A minibinder for the DUF2059 domain-containing protein of Microbulbifer variabilis

The binder covered a long, mostly helical surface of the DUF2059 domain-containing protein from Microbulbifer variabilis, where aliphatic and aromatic side chains were interspersed with polar ones. All structures and outcomes here came from computed predictions, not from measurement.

Target sequence: MKNILFLITFISMGVNAQQPKVDLAMELIAIMDFDSQTDVIVQNLSAMQVRQLEQFDIPEKAKPLIREYMEDTNNLLFSTFQSEEVKRQYADLYASVFSEEELKSILAFYKSDHGKAFSKSFPEIVAGITKISEAQVQSVLPQLAAIDQEFKEKLKGLK

Starting design: SERKERMREKAEEIMKENDAQVAALVEAVSASGSPLAPALIVLVRALNEINREVLEAIIDEVID

Predicted complex (target, then binder):
């Protein structure tokens, strides 16, 4: 009786000996909170889409159809990127690239108070860098326009 | 038609602005330190292409 229980326990431990790298990678993907990061992206793009369509003279009859199309396509992309199947594919990739020791170290960072703070900063960092990048493009628009005009004039001159 | 041509010119201006905003967002996501930034960039670009398709469909199928 005791020997049978020991064999069953040993067999159960052997059966539970799985791919520890994949399990670590799944835990890493979960703690990175990819869903919150995709939420930030969808919010930014949805706000942009609304503002841009408001500038465009859209017939009132078409507005409900356009709204439904945008909602359906955005929801499909959102749910696809947050699916467990996609998260498993990311985890499999991480397990193929990193060693077990590297995965443990990365995971330990994200579990720490500093790693949690880093993860929470994503919306603020993205918003801040987006604003800086938009300002840099705006600052050179006159120079880009001058380059474009000179290019077009030189092309006309080849005739 | 002249109305349709003016709408195409407006849509081109809107898409240039959208593409500039998307480029800035892609740069920000790339610089954020997220190890999943490449996947988020694909999502950003897919959503921008949806907006392009809407504007083109409005001009081609709705306005006319």
């Amino acid at each position: 009786m005791k020997n049978i229980l020991f064999l069953i326990t040993f067999i159960s431990m052997g059966v539970n000996a799985q791919q520890p790298k994949v399990d670590l990678a799944m835990e890493l993907i979960a703690i990175m909170d990819f869903d919150s990061q995709t939420d930030v992206i969808v919010q930014n793009l949805s706000a942009m889409q609304v503002r841009q369509l408001e500038q465009f003279d859209i017939p009132e009859k078409a507005k409900p159809l356009i709204r439904e199309y945008m909602e359906d396509t955005n929801n499909l992309l959102f749910s696809t990127f947050q699916s467990e199947e996609v998260k498993r594919q990311y985890a499999d990739l991480y397990a193929s690239v990193f060693s077990e020791e590297e995965l443990k170290s990365i995971l330990a960072f994200y579990k720490s108070d500093h790693g949690k703070a880093f993860s929470k900063s994503f919306p603020e960092i993205v918003a801040g860098i987006t604003k800086i990048s938009e300002a840099q493009v705006q600052s050179v628009l006159p120079q880009l326009a001058a380059i474009d005009q000179e290019f077009k004039e030189k092309l006309k001159g080849l005739k | 038609s002249e109305r349709k041509e003016r709408m195409r010119e407006k849509a081109e201006e809107i898409m240039k602005e959208n593409d500039a905003q998307v480029a800035a967002l892609v740069e920000a996501v790339s610089a954020s330190g997220s190890p999943l930034a490449p996947a988020l960039i694909v999502l950003v670009r897919a959503l921008n292409e949806i907006n392009r398709e809407v504007l083109e469909a409005i001009i081609d199928e709705v306005i006319d």

The 64-residue binder had two helices joined by a short loop. The loop lay against target M32, F34 and F122, the second helix ran past target I41, L45 and L77, and the far ends of both helices gathered around target F56. Each mutant was made from the working design, initially the starting sequence, and replaced it only if predicted to be better. Substitution positions refer to the binder.

The first mutant, Q to E at position 21 with I to K at position 50, had a predicted interface about as good as the working design's. E21 added a salt bridge to target R51, while K50 gave up packing on target T73 and L77, so the two may have offset each other.

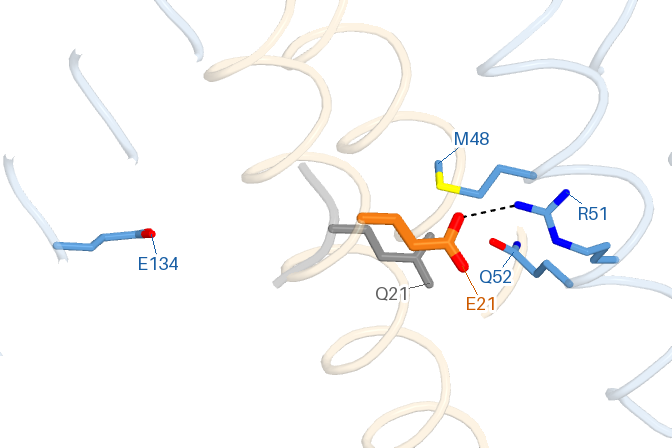
Q to E at position 21 near target M48 and R51, with the old side chain gray, the new one orange and target residues blue. Here and below, any dashes link polar atoms that lie close in one sampled model; only those that persist from model to model count as bonds in the text.

With E to K at position 17, A to N at 28, L to R at 43 and I to H at 58, predicted affinity fell sharply. No reliable complex emerged. L43 had rested on target T38, I41 and F81, a plausibly poor site for a charge, though no single substitution could be blamed.

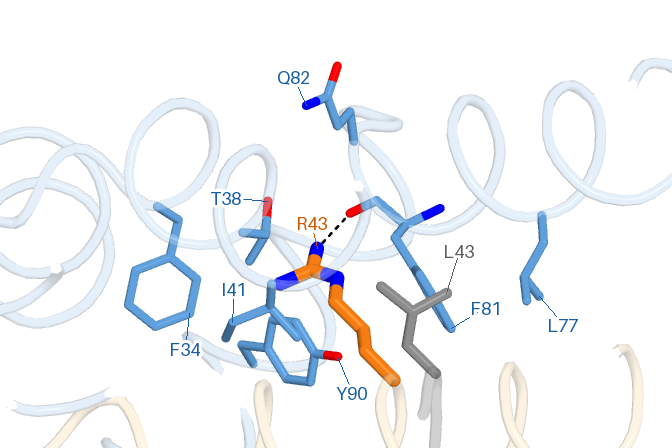
L to R at position 43, with target T38, I41 and F81.

A mutant combining N to Y at position 18, L to I at 25, L to S at 43 and V to F at 62 lost on predicted affinity. Its placement was uncertain. Serine may have been too small and polar to replace L43, but residues touching target M48 and P59 had changed too.

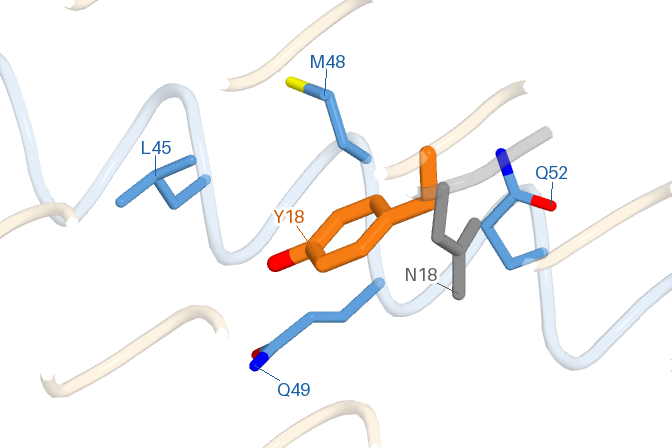
N to Y at position 18, with target M48 and Q52.

Given A to G at position 28 and S to D at position 34, the binder was expected to bind much as before. D34 preserved the hydrogen bond to target Q37. G28 only grazed target V126, I129 and T130, suggesting that the alanine's packing there was dispensable.

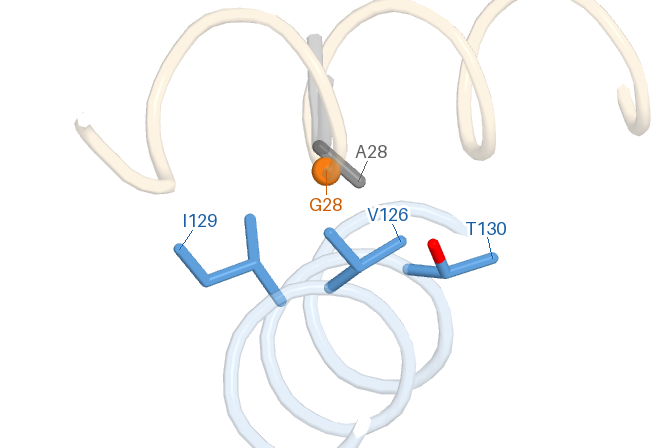
A to G at position 28, with target V126, I129 and T130.

The computed interface for V to A at position 42 was roughly level with that of the working design. The smaller side chain still reached target F81.

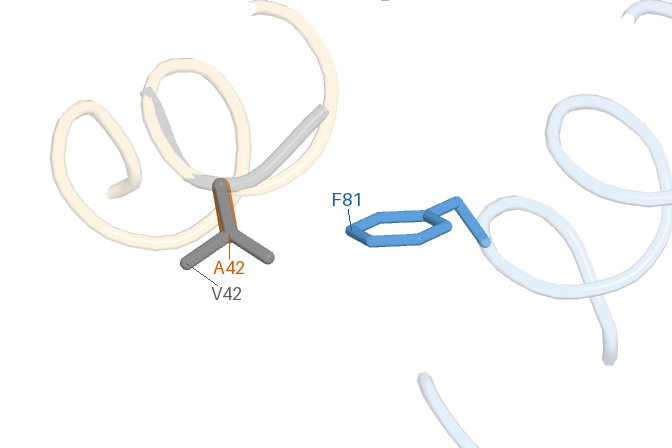
V to A at position 42, with target F81.

With L to Y at position 40 and I to M at position 50, predicted affinity decreased. The complex could not be modelled with confidence. L40 had fitted among target F34, Q37, T38, I41 and F122, where tyrosine may have been too bulky or polar.

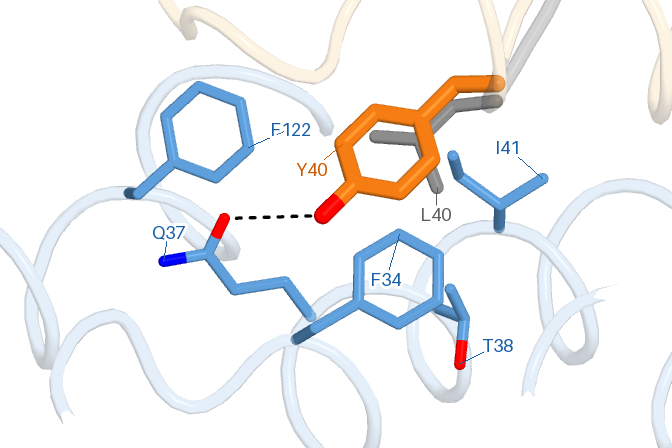
L to Y at position 40, with target F34, I41 and F122.

I to M at position 14 tied with the working design on predicted affinity. Methionine kept the contacts with target Q52 and F56 and added Q55, while binder A11 lost its contact with target F56.

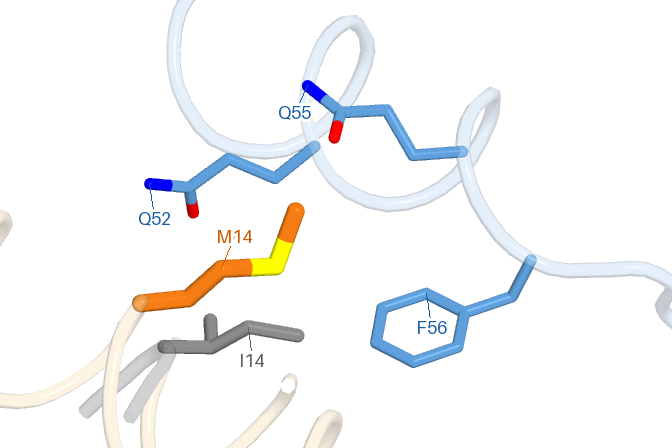
I to M at position 14, with target Q52, Q55 and F56.

After L to A at position 25 and V to A at position 54, the binder was predicted to bind more loosely, and had no dependable pose. V54 had lain against target Y69 and M70, and L25 had brushed target I41 and L45, so trimming both probably removed useful hydrophobic bulk.

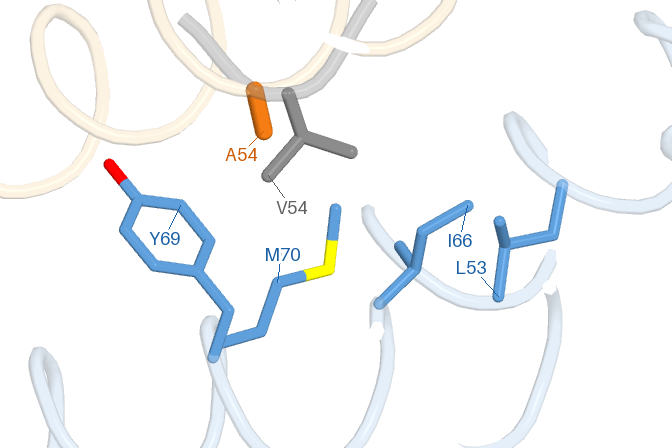
V to A at position 54, with target Y69 and M70.

M to H at position 7, V to L at 29, V to T at 44 and E to K at 53 together left the predicted interface about as good as before. H7 and T44 stayed against target F56 and L45, respectively. L29 packed more closely on target V126, but binder S34 lost its hydrogen bond to target Q37.

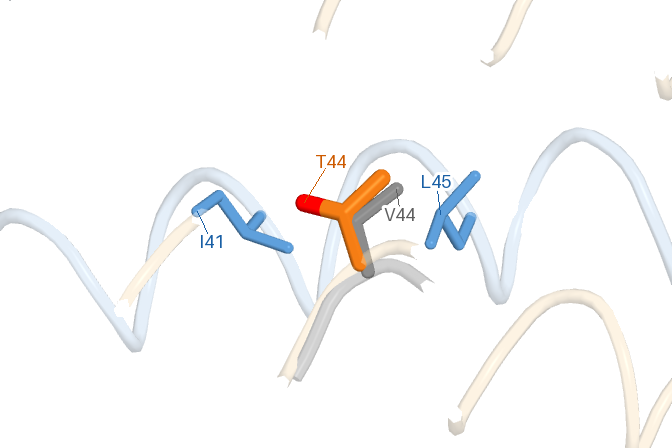
V to T at position 44, with target I41 and L45.

With L to F at position 25 and L to Q at position 40, computed affinity dropped, and the binder could not be placed reliably. This again hinted that the largely nonpolar site around position 40 preferred leucine, although that position was never changed alone.

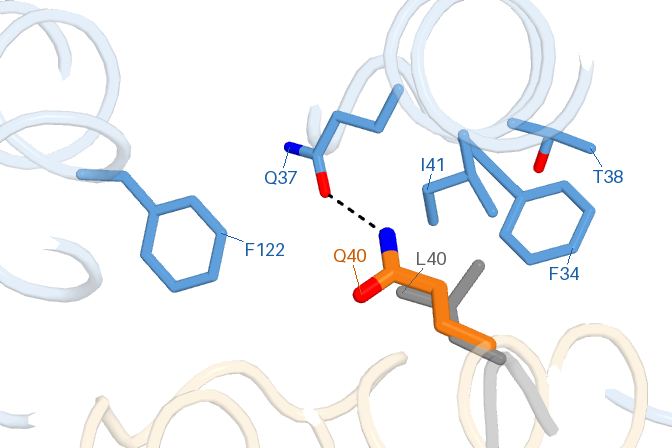
L to Q at position 40, with target F34, Q37 and I41.

Q to K at position 21 with L to F at position 36 won on predicted affinity. In the loop, L36 had touched target M32 and F34, and the larger ring also reached target I29 and Y90. K21 sat near the like charge of target R51, making the added packing the likelier cause, though neither substitution was tested alone. Both entered the working design.

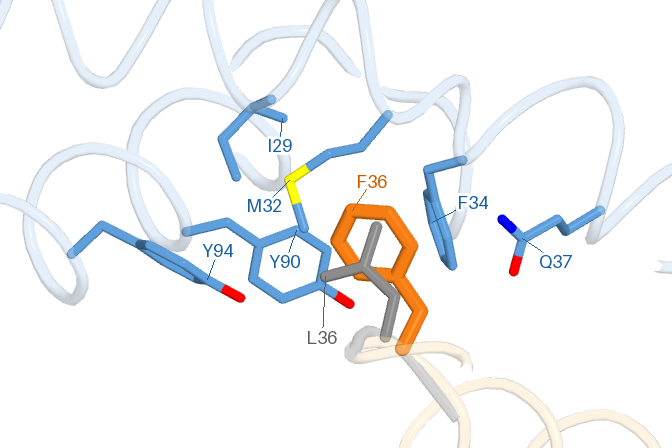
L to F at position 36, with target I29, M32, F34 and Y90.

Once it carried A to G at position 28, V to T at 44, E to R at 53 and A to L at 57, the binder was predicted to bind more tightly. The contacts did not explain this well. Binder V29 gained packing on target V126, but G28 and T44 made lighter contact than their predecessors, R53 only skimmed target Y69, and L57 had no steady partner. All four were carried forward.

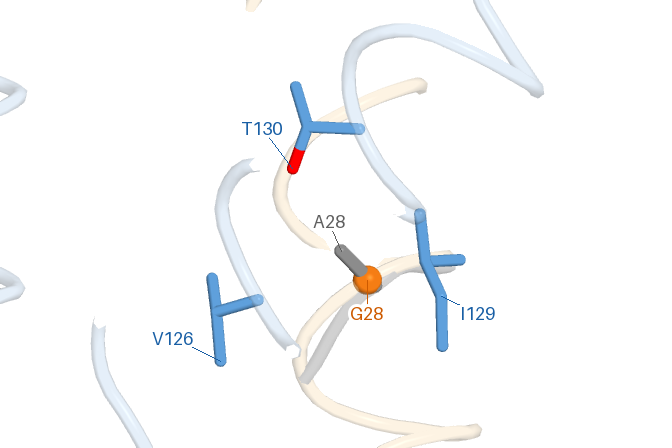
A to G at position 28, beside target V126, I129 and T130.

The predicted interface for K to E at position 21 with A to I at position 39 was worse than the working design's. Yet E21 formed a salt bridge with target R51, and I39 reached beyond target F34 to F81 and Y90. Binder L40 lost contact with target F34, so isoleucine may have crowded its neighbour.

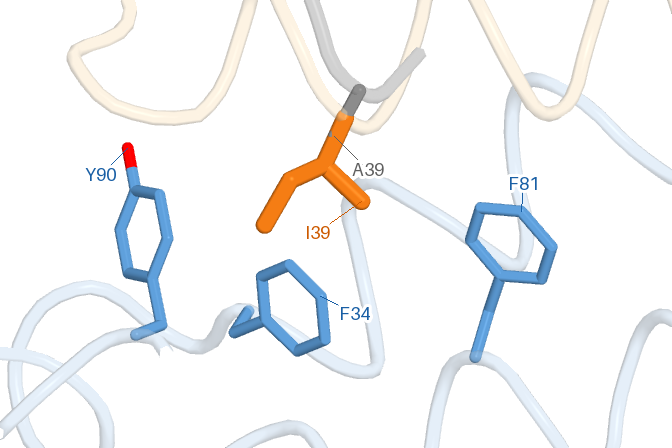
A to I at position 39, with target F34, F81 and Y90.

With P to Y at position 35, predicted affinity decreased greatly. Tyrosine kept the contact with target M32 and added a hydrogen bond to target Y110, but the first helix lost contacts with target V126, S133 and E134. Proline may have held the loop in a shape that seated that helix.

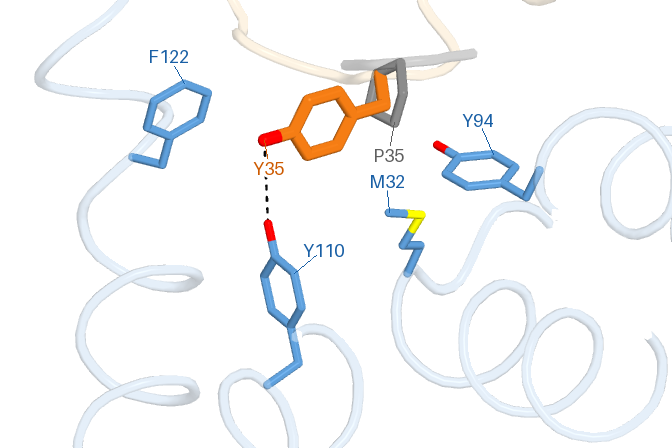
P to Y at position 35, with target M32 and Y110.

S to Q at position 32 with I to F at position 50 lost on computed affinity. F50 traded target L77 for Q49, Y69 and M70, while Q32 drew away from target F122. The first helix also shed contacts with target M48, S133 and E134, perhaps because the larger residues shifted the binder.

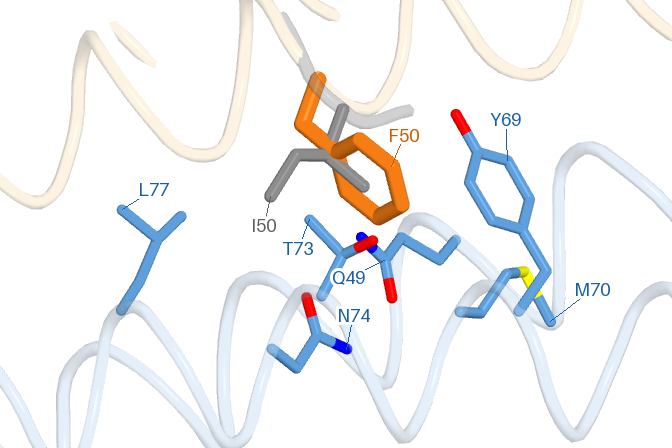
I to F at position 50, with target Y69, M70, T73 and L77.

After F to Y at position 36, the binder was expected to bind far more loosely. The ring kept its partners and gained a hydrogen bond to the backbone of target I29, while binder L43 lost contact with target I41. Burying a hydroxyl in this hydrophobic pocket probably cost more than the bond repaid.

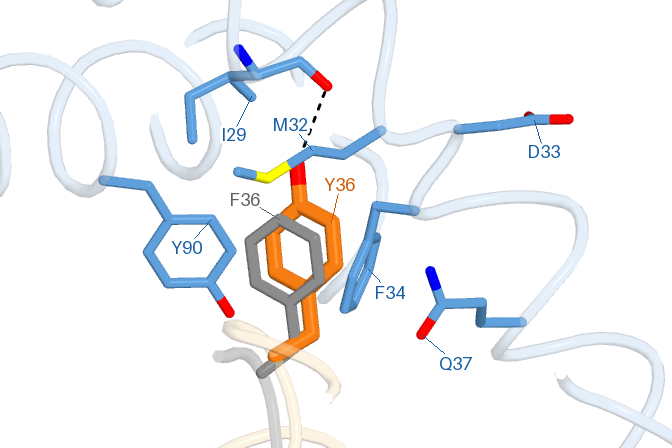
F to Y at position 36, with target I29, M32, F34 and Y90.

The predicted interface for L to K at position 47 was better than the working design's. Like leucine, lysine lay along target L45 and L77, but it also hydrogen-bonded to target S46 and N74, and binder N51 gained a backbone hydrogen bond with target Q49. A nonpolar stem with a polar tip apparently suited this mixed site. K47 was kept.

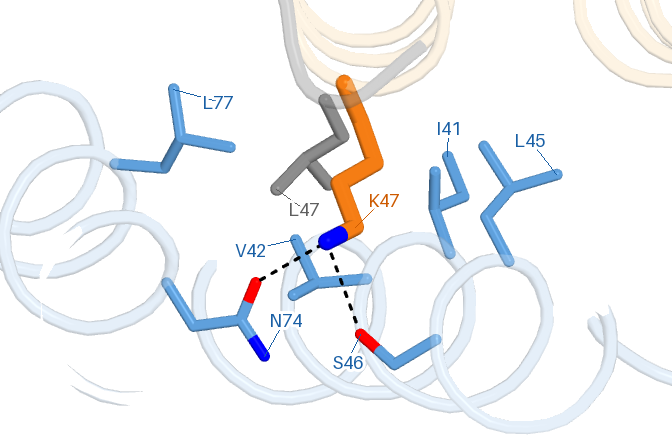
L to K at position 47, with target L45, S46, N74 and L77.

With A to V at position 11, E to R at 27, L to D at 55 and I to E at 58, predicted affinity fell steeply. D55 exchanged packing on target F56 for a hydrogen bond to target Q52, and E58 no longer held target L53, I58 or I66. Placing acids against this hydrophobic patch was the likeliest cause, though R27 also loosened from target S133.

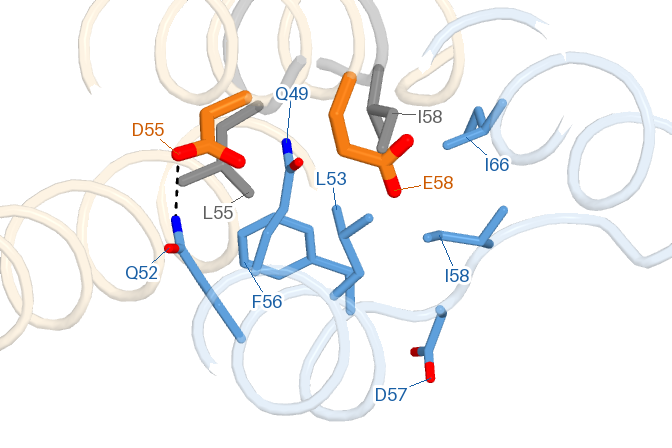
I to E at position 58 and L to D at position 55, with target Q52, L53, F56 and I66.

L to M at position 25, A to R at 31, K to L at 47 and I to L at 58 together lost heavily on predicted affinity. M25 and R31 kept the existing contacts, but L47 could not hydrogen-bond to target S46 and N74, consistent with the earlier benefit of lysine. L58 also left target L53 and I66 for F56, which may have contributed.

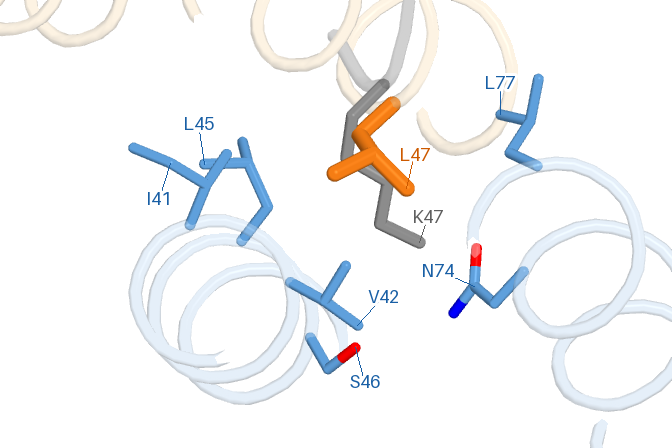
K to L at position 47, with target L45, S46, N74 and L77.

The best design overall carried K21, G28, F36, T44, K47, R53 and L57. Its interface was modelled with confidence, and it was predicted to bind far better than the starting design.

Final design: SERKERMREKAEEIMKENDAKVAALVEGVSASGSPFAPALIVLTRAKNEINRRVLELIIDEVID

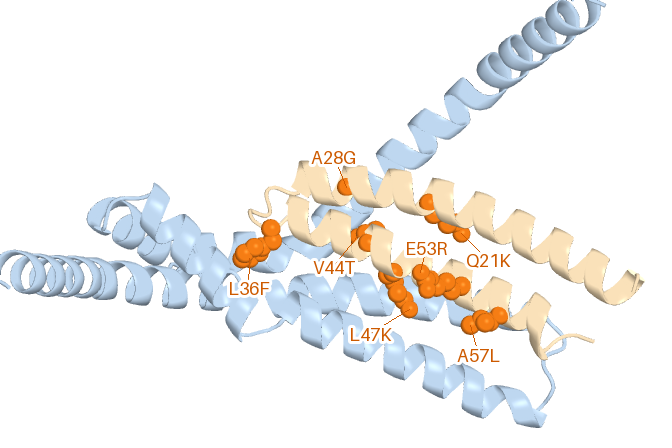
The final complex, with the target pale blue, the binder pale orange and side chains that differ from the start as orange spheres.

The predictions favored a largely hydrophobic binder face with a well-placed polar anchor. They preferred phenylalanine at position 36, against target I29, M32, F34 and Y90, with proline beside it at 35, and lysine at 47 to reach target S46 and N74. Less directly, the combined mutants supported keeping leucines at 40 and 43, a small residue at 39, and aliphatic side chains at 54, 55 and 58 against the patch around target L53, F56 and Y69. Positions 14, 28, 42 and 44 tolerated modest changes. The predictions disfavored tyrosine at 35 or 36 and mutants with polar or charged residues at 40, 43, 55 or 58, and an added hydrogen bond or salt bridge was no guarantee of a better design.